Engineer: The target is an HTH LytTR-type domain-containing protein from Porphyromonas, with this sequence: MVVYKKSCHKEYMIVDFYDQICCLLGDSHRVYIIYNDFTVRSLPLSIEIAQEITRKFYFERINYYTIINTRYFQRVKSCRMLELKNGMKFKVSRRKWHLFKE

The starting design is a 78-residue minibinder: QRSPRDELRELYARLAFALFEILDSKDEDIEEEIERRLEPQFEALDSKGASVAEKIKALKKIVKIFKEVLAEFERRKQ

Modelled complex:
């Protein structure tokens, strides 16, 4: 047990940790964690659980399969396309598009 | 006094913290052990129609397993 569990004491470290993740991608019952250096890790949990875990950080679920870290948002393009600073592109659902459109 | 929804939210926050500890370790043995022990519990958490009480029970078990695995691996390194 390295980290203080019941307070905000480690909150700065945990925020910095989650800020290294640019997006989370769901497939079946796994979520794939894409880091800013393109390293990939996975966890045996649903994207719905991932959404709850990242709720207090700068993440936004933009479609059925995709949660992005909004700190990596770069621009939107036509046809509900969103681009991250690392060049990754995703389709944004009609329901979530209002969060990004001009 | 906390509502069940508030307790659920707190448990997800604890899970976020536990996941930080595991992923920050970059230890494949810990990750494999966590995956093996936790996959059934994540499935239970995701089960269709699970009540708030059932989700709380599953999350408490998940957090407990995280703590047990981390403690076990920390002792091995000493």
């Amino acid at each position: 047990m390295v980290v203080y569990k019941k307070s905000c004491h480690k909150e700065y470290m945990i925020v910095d940790f989650y800020d290294q993740i640019c997006c989370l991608l769901g497939d079946s019952h796994r979520v794939y964690i894409i880091y800013n250096d393109f390293t990939v890790r996975s966890l045996p949990l649903s994207i719905e659980i991932a959404q709850e875990i990242t709720r207090k950080f700068y993440f936004e679920r933009i479609n059925y399969y995709t949660i992005i870290n909004t700190r990596y948002f770069q621009r939107v393009k036509s046809c509900r396309m969103l681009e991250l600073k690392n060049g990754m592109k995703f389709k944004v659902s009609r329901r979530k598009w209002h969060l990004f459109k001009e | 006094q906390r509502s069940p929804r508030d307790e659920l939210r707190e448990l997800y926050a604890r899970l976020a913290f536990a996941l930080f500890e595991i992923l920050d370790s970059k230890d494949e043995d810990i990750e494999e052990e966590i995956e093996r022990r936790l996959e059934p519990q994540f499935e239970a958490l995701d089960s269709k129609g699970a009540s708030v009480a059932e989700k709380i029970k599953a999350l408490k078990k998940i957090v407990k397993i995280f703590k047990e695995v981390l403690a076990e691996f920390e002792r091995r390194k000493q």

How does it sit?

Analyst: The structures and outcomes here are all computed predictions, unverified by measurement. On the binder's first helix, L15, L19, F20 and L23 cover a hydrophobic surface that includes target I14, F17, L43 and I53. On its second helix, F42 rests against target P44, L45 and I49, while binder E31 and E35 form salt bridges with target R41 and R30, respectively.

Engineer: Binder I22 only grazes target R41. What does I22→D do?

Analyst: It is predicted to destabilize the complex severely, and the variant has no reliable pose. That faint contact doesn't explain the loss. Aspartate may disturb the binder's own packing or its helix.

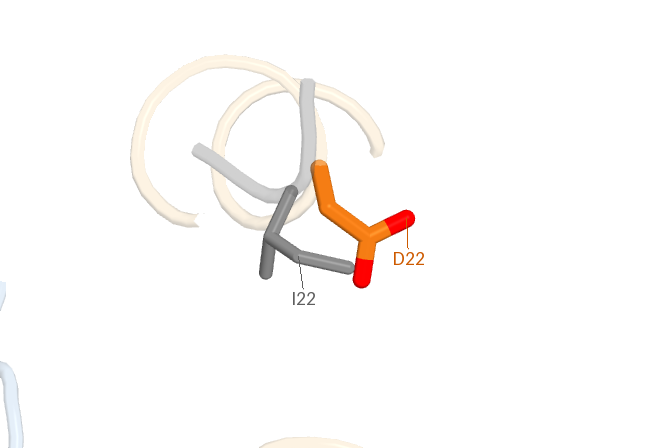
The I22→D site, with the old side chain gray and the new one orange; target residues, blue in close-ups, are too distant to appear. Each close-up shows one of several predicted models, with close polar atoms joined by dashes; the text follows the consensus of the predictions, so the two can differ.

Engineer: Binder E35 pairs with target R30 and leans on P44. What about E35→R?

Analyst: Predicted affinity falls. Arginine still reaches target P44, but puts a positive charge beside R30, probably turning attraction into repulsion.

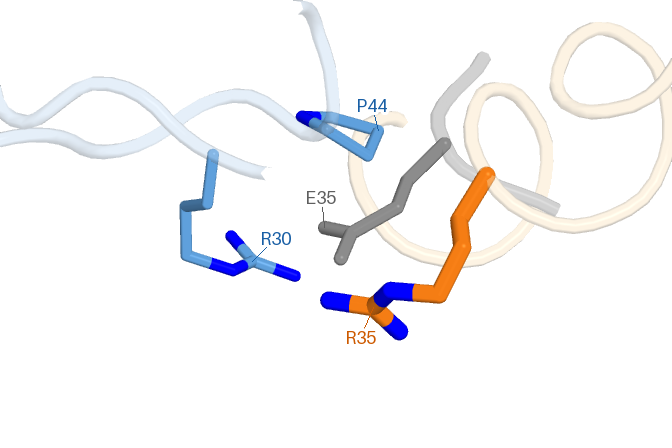
E35→R beside target R30 and P44.

Engineer: Binder L23 touches target F17, R41 and L43, with a backbone hydrogen bond to R41, the salt-bridge partner of binder E31. What if L23→K and E31→M come together?

Analyst: The variant comes out far behind in the prediction and cannot be placed with confidence. Putting a charge in a hydrophobic patch and removing a salt bridge could both hurt, but their shares can't be separated.

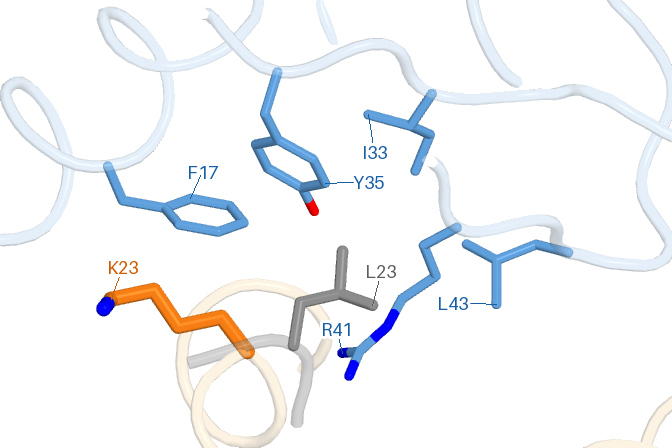
L23→K among target F17, I33, Y35, R41 and L43.

Engineer: And L23→F alone, in that same patch?

Analyst: Predicted affinity is about the same, so leucine stays. Phenylalanine keeps those neighbors and adds target I33, though the backbone hydrogen bond is absent. The patch seems to accept a larger hydrophobic group without rewarding it.

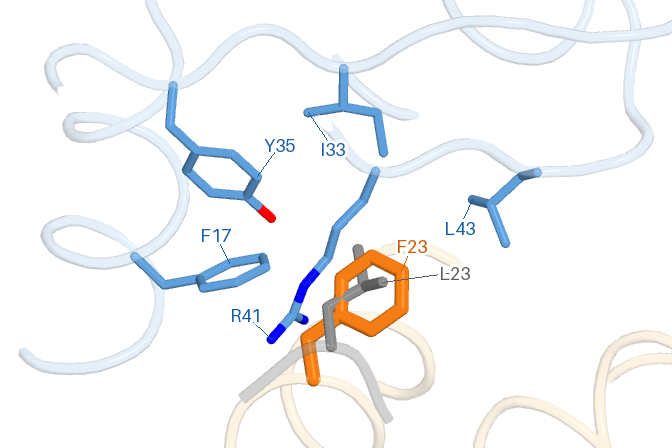
L23→F among target F17, I33, Y35, R41 and L43.

Engineer: Binder L19 lies against target L43 and I53. How does L19→Y fare together with E35→K, which replaces the partner of target R30?

Analyst: The modelled interaction gets much weaker, with no dependable pose. Tyrosine may be too bulky or polar for leucine's site, and lysine may repel target R30. Neither edit is isolated here.

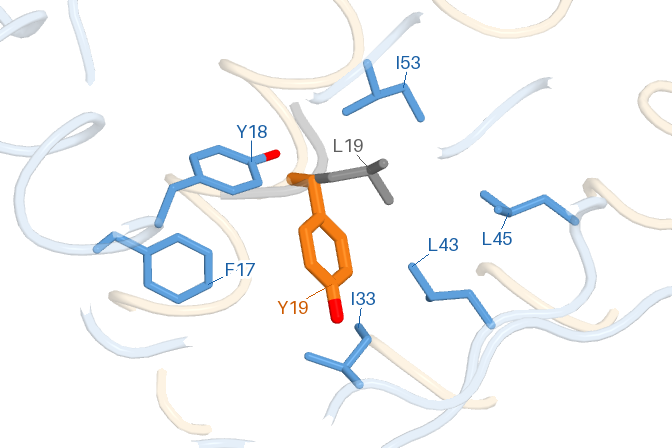
L19→Y overlaid on the earlier design's pose, near target residues including L43 and I53.

Engineer: What about L23→Q, where leucine meets target F17, R41 and L43?

Analyst: Predicted affinity is far lower, and the placement is uncertain. Glutamine is neutral but polar. Since phenylalanine is tolerated, the likely requirement here is a hydrophobic side chain.

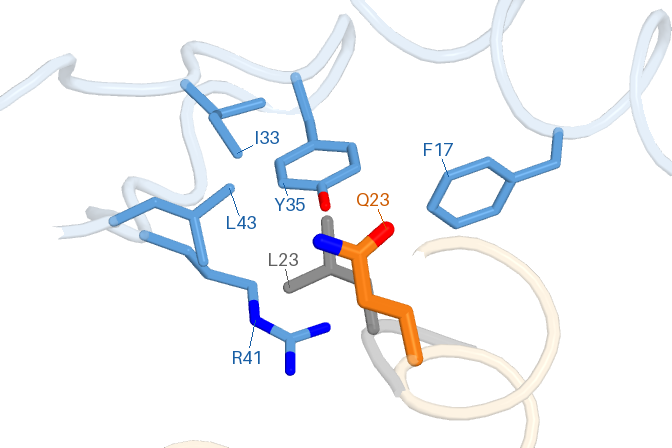
L23→Q overlaid on the earlier design's pose, with target F17, I33, Y35, R41 and L43.

Engineer: Binder Y12 touches target E52, and binder F17 touches target K10 and I14. What happens with Y12→I plus F17→L?

Analyst: The pair comes out behind in the prediction, without a trustworthy pose. Both edits trade a broad ring for a smaller aliphatic group, which may cover the surface less well. Either or both could be responsible.

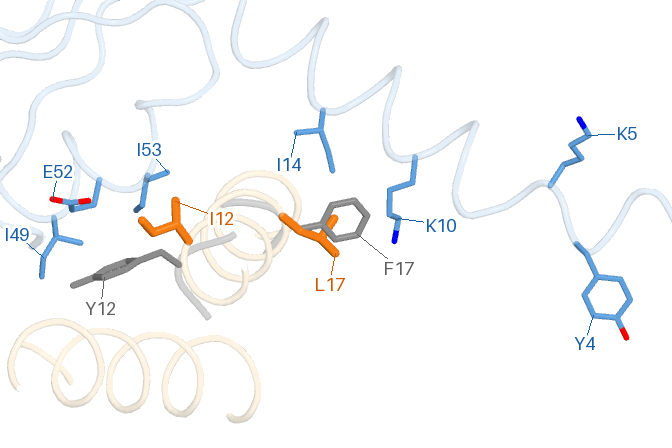
Y12→I and F17→L, with target residues including K10, I14 and E52.

Engineer: Binder F42 covers target P44, L45 and I49. What does F42→E do?

Analyst: It is predicted to destabilize the complex, and no clear pose emerges. Those nonpolar neighbors probably cannot compensate a carboxylate for the water it would lose on burial.

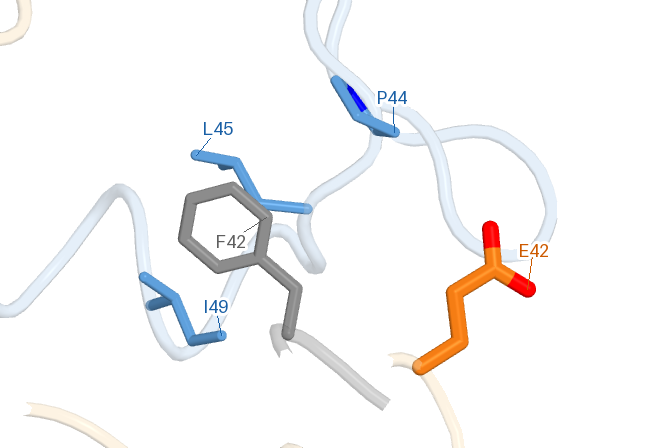
F42→E overlaid on the earlier design's pose, with target P44, L45 and I49.

Engineer: Binder E43, on the second helix, has no lasting target contact. What about E43→R?

Analyst: Predicted affinity rises, and this variant becomes the working design. Arginine lies against target H29, so its long side chain plausibly extends the interface. Elsewhere, binder R9 now sits near the like-charged target R55.

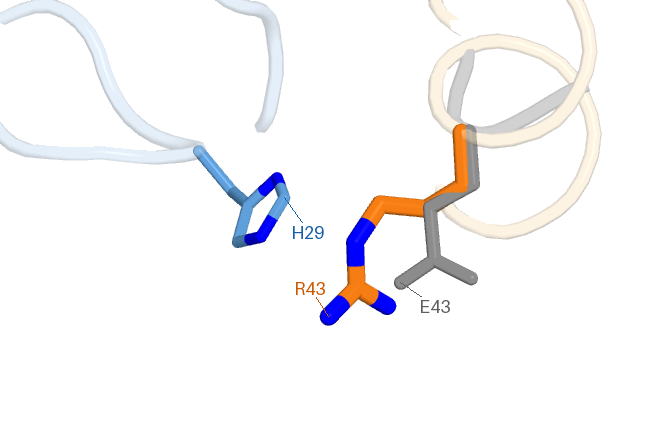
E43→R beside target H29.

Engineer: From there, what does E35→A do, given the glutamate's contacts with target R30 and P44?

Analyst: The modelled interaction gets weaker. Alanine still touches target P44 but loses the salt bridge. Since it introduces no repulsion, the bridge itself appears to contribute, and E35 stays.

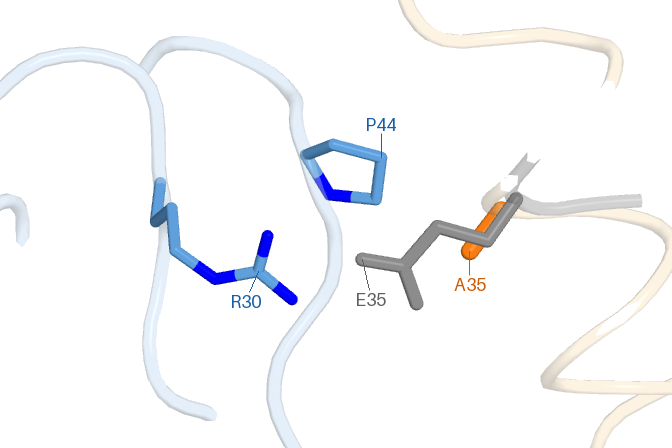
E35→A beside target R30 and P44.

Engineer: Binder F20 presses against target M13, I14 and F17. How does F20→A fare?

Analyst: It is predicted to stabilize the complex and joins the working design. Alanine keeps target I14 and F17, loses M13 and gains Y18. The small side chain may let the first helix settle more snugly than the ring allows.

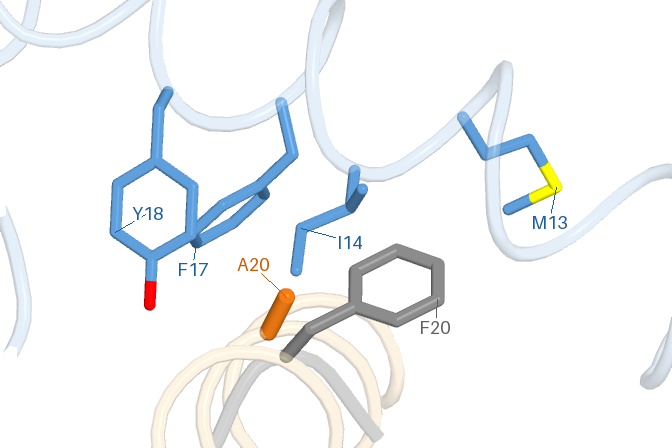
F20→A with target M13, I14, F17 and Y18.

Engineer: Binder R9, on the first helix, is close to the positive charge of target R55. What about R9→G?

Analyst: Predicted affinity is essentially unchanged, and the edit isn't kept. Glycine removes the charge pairing and just brushes target K56. Either the repulsion is minor, or glycine's poor fit to helices offsets the relief.

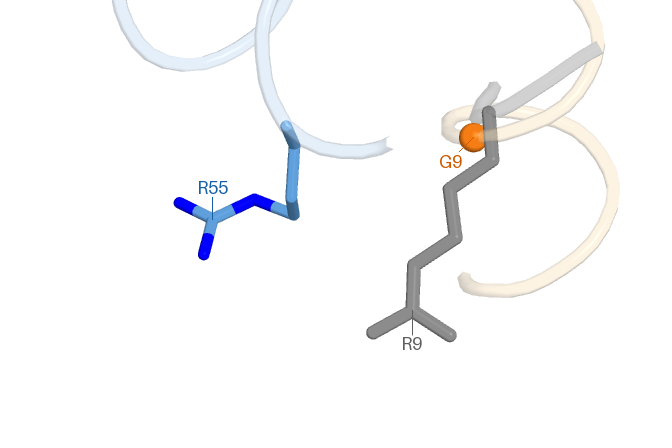
R9→G near target R55.

Engineer: And R9→L, replacing that same neighbor of target R55?

Analyst: It comes out about level in the prediction, so R9 remains. Leucine rests against target R55, while binder L23 loses its packing with target R41. With glycine and leucine both making little difference, this position probably contributes little.

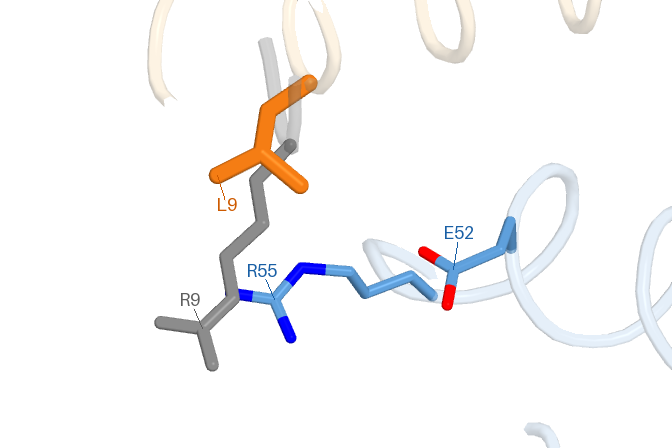
R9→L near target E52 and R55.

Engineer: On the first helix, binder D24 skims target M13 and F17, and binder S25 has no consistent contact. What do D24→M and S25→A do together?

Analyst: The modelled interaction gets stronger, and both enter the working design. Methionine packs against target F17, while alanine stays out of steady contact. A flexible hydrophobic side chain may suit that ring better than aspartate, and alanine may steady the helix, but neither edit can be credited alone.

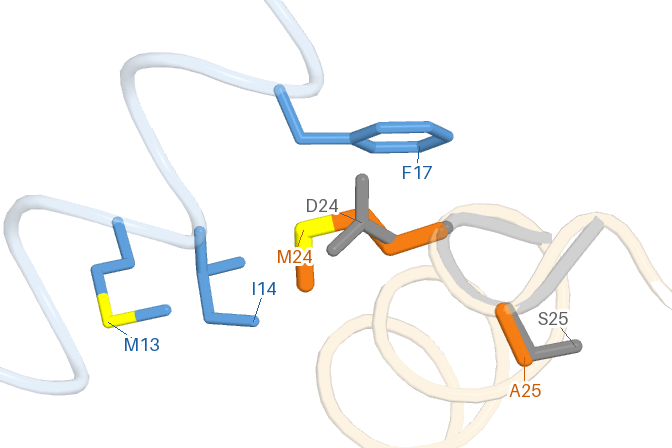
D24→M and S25→A with target M13, I14 and F17.

Engineer: Binder A44, on the second helix, makes no regular contact with the target. What about A44→Q?

Analyst: Predicted affinity hardly moves, and alanine stays. Glutamine finds no steady partner either, which probably explains the indifference.

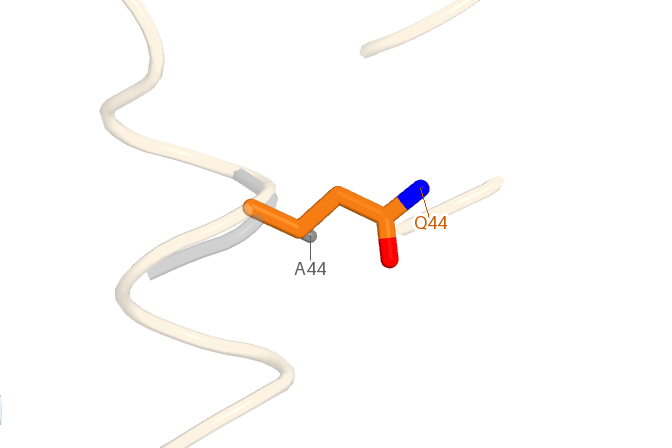
The A44→Q site, with no target residue near enough to draw.

Engineer: What does E35→D do, shortening the side chain that meets target R30 and P44?

Analyst: The modelled interaction is about as strong, so glutamate is retained. Aspartate preserves both the salt bridge and the proline contact. Set beside arginine and alanine, this suggests that negative charge matters more than exact length.

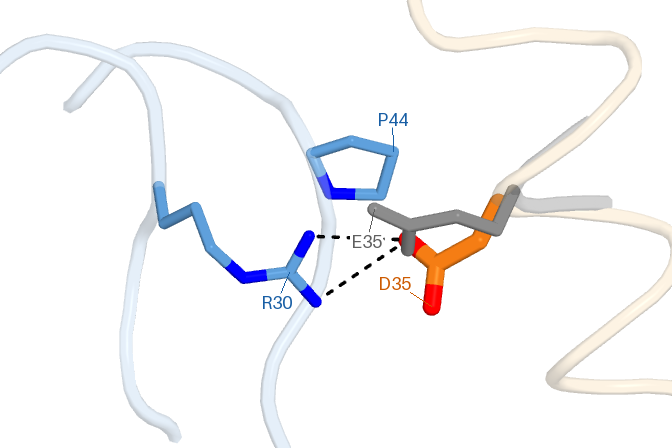
E35→D beside target R30 and P44.

Engineer: Which design is best overall?

Analyst: The working design carrying F20→A, D24→M, S25→A and E43→R, which comes out far ahead of the start in the prediction: QRSPRDELRELYARLAFALAEILMAKDEDIEEEIERRLEPQFRALDSKGASVAEKIKALKKIVKIFKEVLAEFERRKQ

Its interface is confidently modelled. In it, binder R43 also hydrogen-bonds to the backbone of target H29 and P44, and binder E21 forms a salt bridge with target K10.

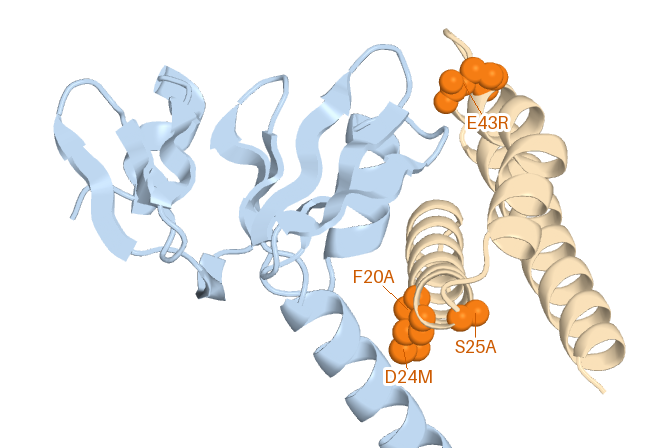
The whole final complex, with the target pale blue, the binder pale orange and the side chains that differ from the start as orange spheres.

Engineer: So what does this target want from a binder?

Analyst: The predictions favor a well-fitted hydrophobic center with complementary polar groups around it. On the binder's first helix, that means leucine or phenylalanine at 23 against target F17 and L43, and a small alanine at 20 against target I14, F17 and Y18. They also favor binder M24 with A25, and keeping binder Y12, F17 and L19, though that evidence comes from paired edits.

On the second helix, they favor phenylalanine at 42 over target P44, L45 and I49, an acid at 35 facing target R30, and arginine at 43 reaching target H29. Binder positions 9 and 44 look tolerant. The changes to avoid are polar or charged side chains at binder 23, an acid at 22 or 42, and losing or reversing the negative charge at 35.